Scientist: The target is the co-chaperonin GroES from Francisella tularensis subsp. holarctica: MNIRPLQDRVLVRRAEEEKKSAGGIILTGNAQEKPSQGEVVAVGNGKKLDNGTTLPMDVKVGDKVLFGKYSGSEVKVGDETLLMMREEDIMGIIA

The starting design is a 69-residue minibinder: SEEEEERELGYEILRFLENGKIIIGRRQLRNAIRILEKAADEEDDRKIQKKFRKYIRRLKRELRREDNQ

The two are predicted to dock like this:
């Protein structure tokens, strides 16, 4: 299934915050206490203004982004749970 | 709470700025500065507060460069 964000919405795959350690240690870090990171999977065409102009998006597919943990709404796409949020919910692009 | 989450976001922004690992878009500069300033105002540790203020100054310089174009 394919979901296309409208206007200034962005579809984000939340980064895996648990372990990438070679030891396989389960990290119990409180995800609720940390802002979230993710990868942009899809972007809308931009916010439409009252005058009919469309503001271009600042983020693009593939960008790693930082956002607040309460940002976005969960959306199920196939077997994957992604986040739909507005571009304004994104604080920045992680290099 | 949402207020606690925003404060925590301020600390995450600071961490990424220290590591040179974040690019804050021009549309997010004012919001990022506001979040960082709020976290700095609530921070009791003077060394950490100075770190906040250092990066806030850098972001404000970047904002002024945008205004000069």
């Amino acid at each position: 299934m394919n979901i296309r964000p409208l206007q200034d919405r962005v579809l984000v795959r939340r980064a895996e915050e648990e372990k990438k350690s070679a030891g396989g240690i389960i990290l119990t870090g409180n995800a609720q206490e940390k802002p979230s990171q993710g990868e942009v999977v899809a972007v809308g065409n931009g916010k439409k203004l009252d005058n009919g102009t469309t503001l271009p998006m600042d983020v693009k597919v593939g960008d790693k982004v930082l956002f607040g943990k309460y940002s976005g709404s969960e959306v199920k796409v196939g077997d994957e749970t992604l986040l739909m949020m507005r571009e304004e919910d994104i604080m920045g692009i992680i290099a | 709470s949402e207020e606690e989450e925003e404060r925590e976001l301020g600390y995450e922004i600071l961490r990424f700025l220290e590591n040179g690992k974040i690019i804050i878009g021009r549309r997010q500069l004012r919001n990022a500065i506001r979040i960082l300033e709020k976290a700095a105002d609530e921070e009791d540790d003077r060394k950490i507060q100075k770190k906040f203020r250092k990066y806030i100054r850098r972001l404000k310089r970047e904002l002024r460069r945008e205004d000069n174009q």

How does it sit?

Colleague: All structures and binding effects here are computed, with no experimental measurement behind them. The binder's first helix lies across the target's Pro35, Leu66, Lys69, Tyr70, Met91 and Ile94. Binder Lys21 and Ile23 pair through their backbones with target Ala95 and Ile93. From the second helix, Gln28 and Ile35 meet target Met91, while Arg27 forms salt bridges with Asp58 and Glu87.

Scientist: The first round tries I23T. Should it bind worse than the starting design?

Colleague: No, it is predicted to bind better, and becomes the current lead. Threonine keeps isoleucine's backbone hydrogen bond to target Ile93. Both are beta-branched and suit a strand, but the unchanged contact doesn't explain the gain.

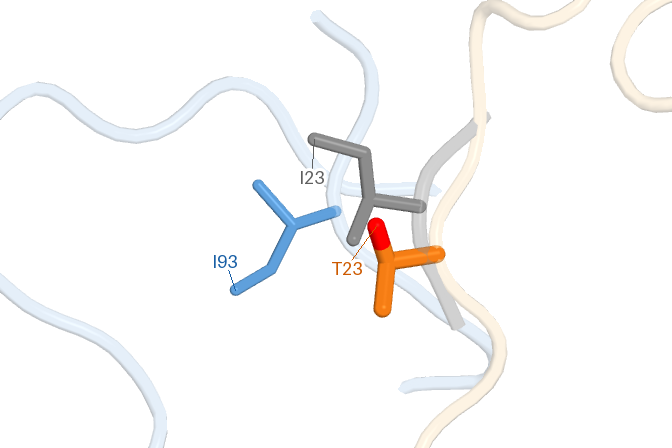
I23T beside target Ile93, with the old side chain gray, the new one orange and the target's residues blue. Only one of the repeated predictions is pictured each time, with dashes for its possible hydrogen bonds; the text follows the consensus of the predictions, so the two can differ.

Scientist: Is the variant with R27H and A32Q a stronger binder in the predictions?

Colleague: No, far weaker, so both are dropped. In the current lead, second-helix Arg27 has no persistent contact and Ala32 just grazes target Met91. The variant has no reliable placement, and I can't separate the two mutations.

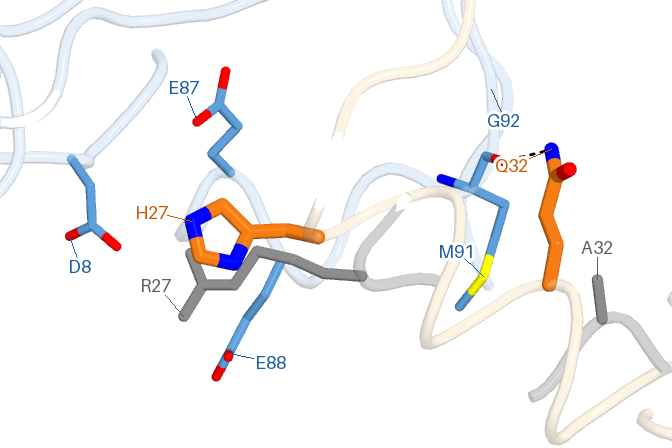
R27H and A32Q, with target Glu87, Glu88 and Met91.

Scientist: Is F16Q expected to keep, gain or lose binding?

Colleague: Likely to keep it. First-helix Phe16 rests against target Leu66 and Ile94, whereas glutamine retains only Ile94. The aromatic ring seems dispensable, but with no gain, Phe16 stays.

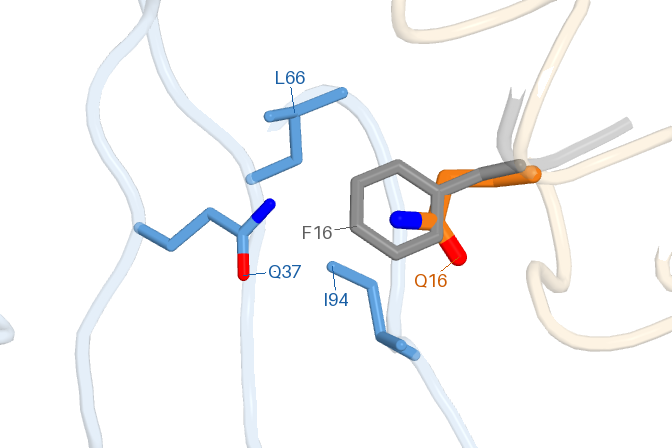
F16Q, with target Gln37, Leu66 and Ile94.

Scientist: Do E2S and I13V together enhance predicted affinity?

Colleague: No, it is comparable, and neither is kept. Serine gives up Glu2's contact with target Tyr70, and binder Glu5 leaves Lys69. Ile13 leans on target Met91, while the shorter valine only brushes it and Leu66. This trimming of the first helix appears tolerated.

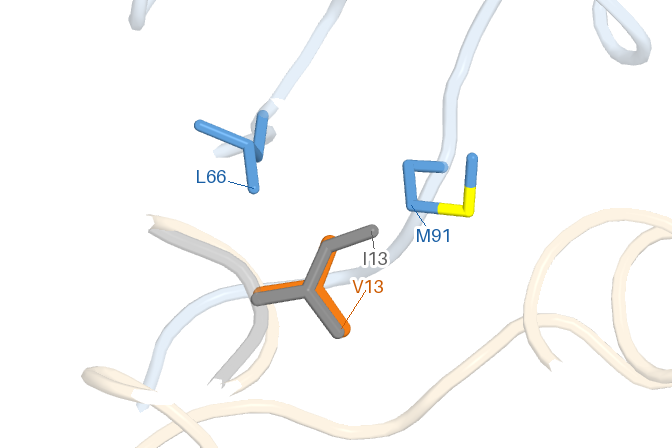
I13V, with target Leu66 and Met91.

Scientist: Should E12A with G25L bind worse than the current lead?

Colleague: No, it should bind better, and both carry forward. First-helix Ala12 settles against target Leu66, which glutamate hardly reached. In the loop after the binder's strand, Gly25 only skimmed target Met91 and Gly92. Leucine contacts Ile90 and Ile93 and makes a backbone hydrogen bond with Met91, although binder Arg26 loses its salt bridge to Asp58. Added nonpolar burial and longer backbone pairing plausibly help, but neither mutation is tested alone.

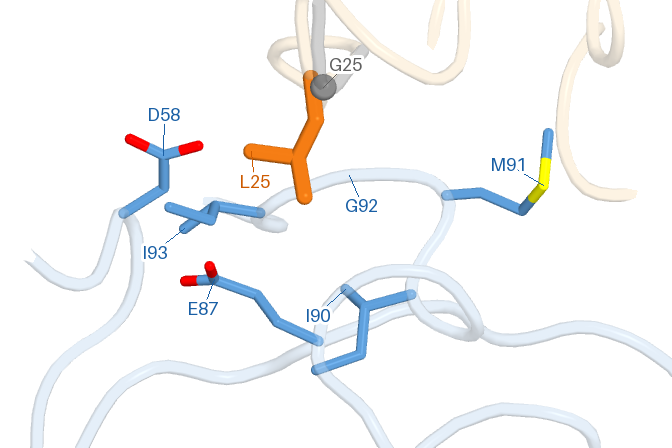
G25L, with target Ile90, Met91, Gly92 and Ile93.

Scientist: Is L9M predicted to be a stronger binder?

Colleague: Yes, stronger, and it joins the lead. First-helix Leu9 contacts target Leu66, while methionine also reaches Pro35, Phe67 and Met91. Its flexible, unbranched chain probably fits this hydrophobic patch better. Binder Ile24 also gains contact with target Met91, and Leu25 with Val59.

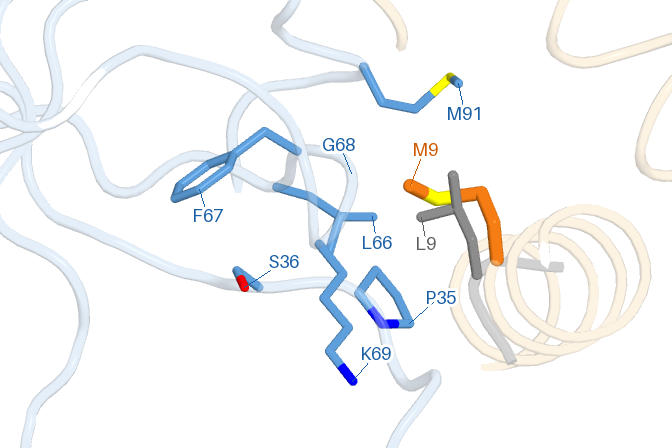
L9M, with target Pro35, Leu66, Phe67 and Met91.

Scientist: Would you expect I24A to keep, gain or lose binding?

Colleague: Likely to lose a great deal, so Ile24 stays. From the binder's strand it presses against target Met91, while alanine scarcely reaches Met91 or Gly92. Binder Leu25 also loses its backbone bond to Met91, and Gln28 its hydrogen bond and packing with Ile90. I infer that isoleucine's bulk holds this stretch in place.

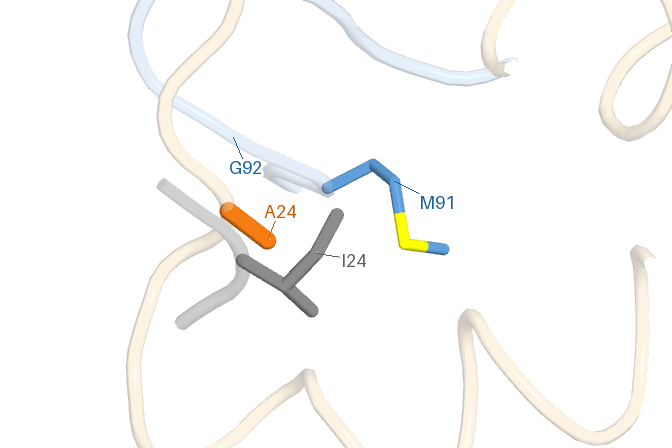
I24A, with target Met91 and Gly92.

Scientist: Does L25Y show enhanced affinity in the predictions?

Colleague: No, greatly diminished, so Leu25 remains. Tyrosine keeps leucine's contacts with target Val59, Ile90 and Ile93 and the backbone bond to Met91, and adds Asp58 and Gly92. Those contacts don't explain the loss, though a rigid ring with a polar tip may fit poorly here.

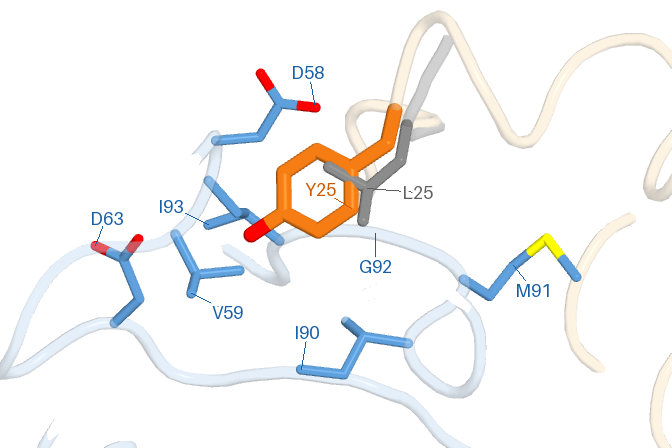
L25Y, with target Asp58, Val59, Ile90, Gly92 and Ile93.

Scientist: Should I13R bind worse than the current lead?

Colleague: Yes, it is predicted to be far worse, and is discarded. Ile13 lies against target Met91, whereas the arginine variant finds no dependable pose. Since valine was tolerated alongside E2S, the likely trouble is a long, charged side chain on a nonpolar surface.

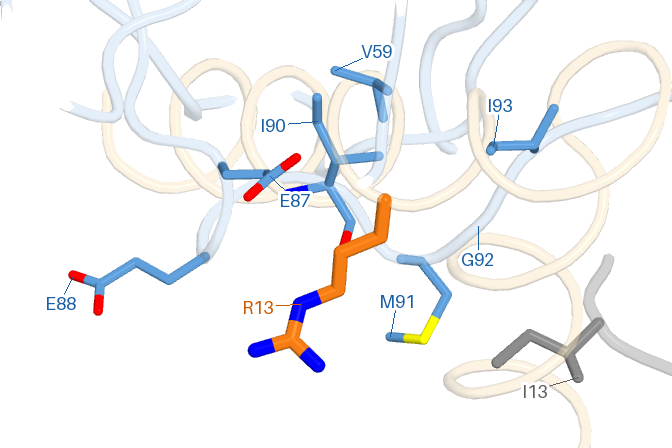
I13R laid onto the earlier design's pose, with target Ile90, Met91 and Gly92.

Scientist: Is the reversal T23I a stronger binder, as modelled?

Colleague: No, it is predicted to bind about as well, so Thr23 stays. Either residue makes the backbone bond to target Ile93. Threonine's earlier advantage doesn't recur in this background, suggesting that the pairing matters more than the choice between these side chains.

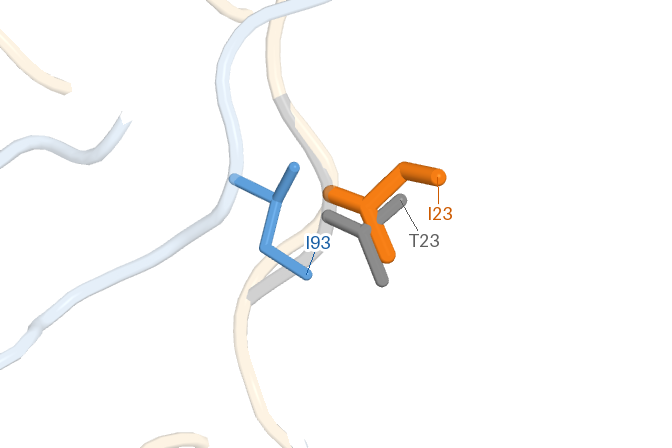
T23I beside target Ile93.

Scientist: Is Q28S with A32M expected to keep, gain or lose binding?

Colleague: Likely to lose heavily, and neither is retained. Gln28 hydrogen-bonds to the backbone of target Glu88 and Ile90 and nestles against Ile90 and Met91, while Ala32 just skims Met91. The variant can't be placed with confidence. Serine may be too short, methionine too bulky, or both.

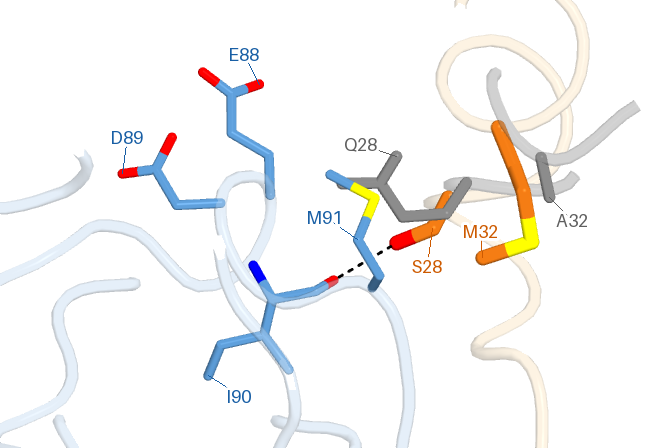
Q28S and A32M, with target Glu88, Ile90 and Met91.

Scientist: Does S1W enhance predicted affinity?

Colleague: No, it is diminished, so Ser1 stays. At the binder's N-terminus, serine makes a backbone hydrogen bond to target Glu33. Tryptophan loses it and only brushes Gly68 and Met91, while binder Phe16 picks up Gln37. The large ring apparently finds too little packing to compensate.

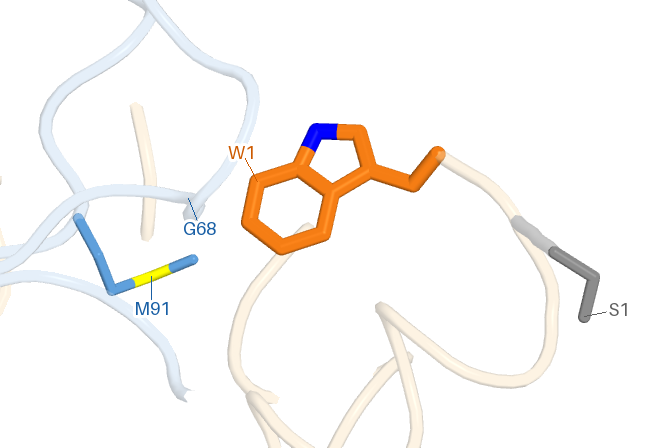
S1W, with the old binder laid onto the new pose and target Gly68 and Met91 drawn.

Scientist: Should E4V with Q28E bind worse than the current lead?

Colleague: Yes, far worse by prediction, and both are dropped. First-helix Glu4 touches target Glu33 despite their like charges, and valine has no lasting contact. Glu28 keeps only Met91, losing glutamine's packing on Ile90 and its hydrogen bonds. A carboxylate cannot donate to backbone carbonyls, and target Glu88 may repel it, but E4V could also contribute.

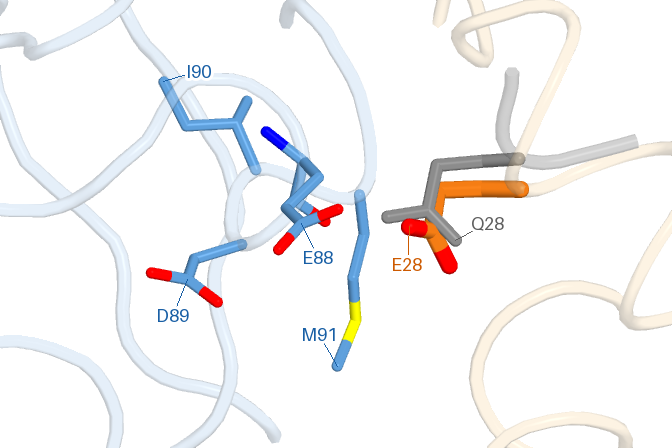
Q28E, with target Glu88, Asp89, Ile90 and Met91.

Scientist: Is A32F predicted to be a stronger binder?

Colleague: No, far weaker, so Ala32 stays. Alanine sits at the fringe of target Met91, and with phenylalanine no trustworthy pose emerges. This single mutation suggests there is little room, consistent with both earlier variants that enlarged this residue.

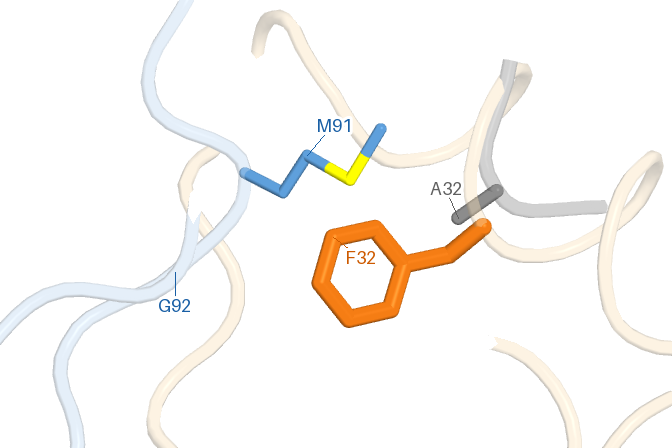
A32F, with target Met91 and Gly92.

Scientist: Would Q28M be expected to keep, gain or lose binding?

Colleague: Likely to lose binding, so Gln28 remains. Methionine preserves the packing against target Ile90 and Met91 but cannot make glutamine's hydrogen bonds to the Glu88 and Ile90 backbone. Binder Glu8 also comes close to the like-charged target Glu33. The amide seems to supply something that packing alone doesn't.

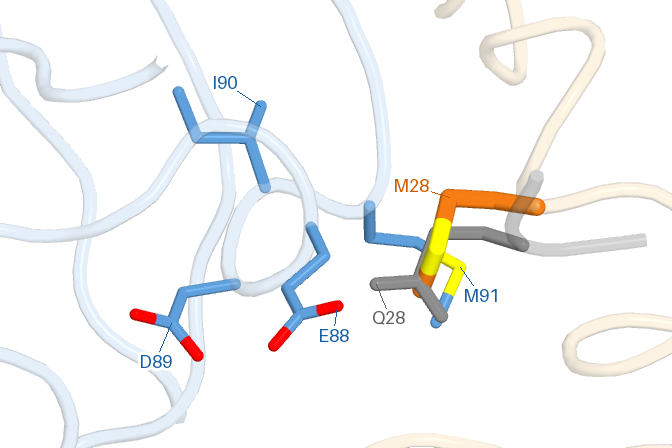
Q28M, with target Glu88, Ile90 and Met91.

Scientist: Do E5R and L25M together show enhanced predicted affinity?

Colleague: Yes, enhanced, and both are kept. First-helix Arg5 gives up glutamate's hydrogen bond to the backbone of target Lys69, retains Tyr70, and forms a salt bridge with Glu33. Binder Glu8 gains one with Lys34. Met25 keeps leucine's contacts and backbone bond while extending its packing to target Asp58, Glu87 and Met91. Better charge pairing and a pliable side chain could each help, but their shares are unknown.

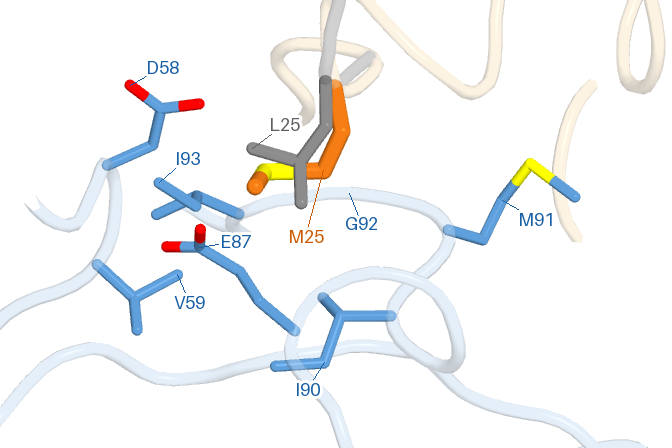
L25M, with target Asp58, Val59, Glu87, Ile90, Met91 and Ile93.

Scientist: Which design comes out best overall?

Colleague: That last one, carrying E5R, L9M, E12A, I23T and G25M relative to the start. It is predicted to bind far better than the starting design, with a confidently modelled interface.

Its sequence is: SEEEREREMGYAILRFLENGKITIMRRQLRNAIRILEKAADEEDDRKIQKKFRKYIRRLKRELRREDNQ

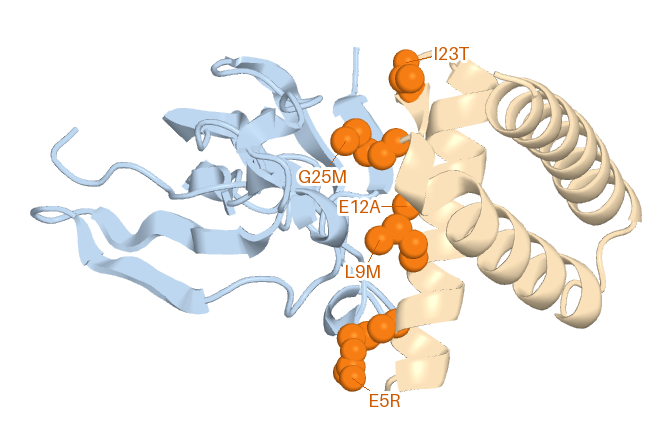
The final complex, with the target pale blue, the binder pale orange and side chains that differ from the start as orange spheres.

Scientist: So what does this target want from a binder?

Colleague: The predictions favor backbone pairing along the target's C-terminal stretch, with binder positions 21, 23 and 25 meeting Ala95, Ile93 and Met91. Around that, they favor nonpolar cover over target Met91 and Leu66: methionine at binder position 9, a modest aliphatic residue at 13, and isoleucine at 22 and 24. Position 25 appears to suit leucine or methionine, though both arrived with partner mutations. Position 28 favors glutamine, which both packs and hydrogen-bonds to the target backbone, and 32 favors staying small.

At the edges, the best model pairs binder Arg5 with target Glu33, Glu8 with Lys34, and Arg27 with Asp58 and Glu87, though none of these salt bridges is tested in isolation. Positions 16 and 23 allow some latitude. The predictions argue against arginine at 13, alanine at 24, bulky aromatics at 1, 25 or 32, and giving up the amide at 28.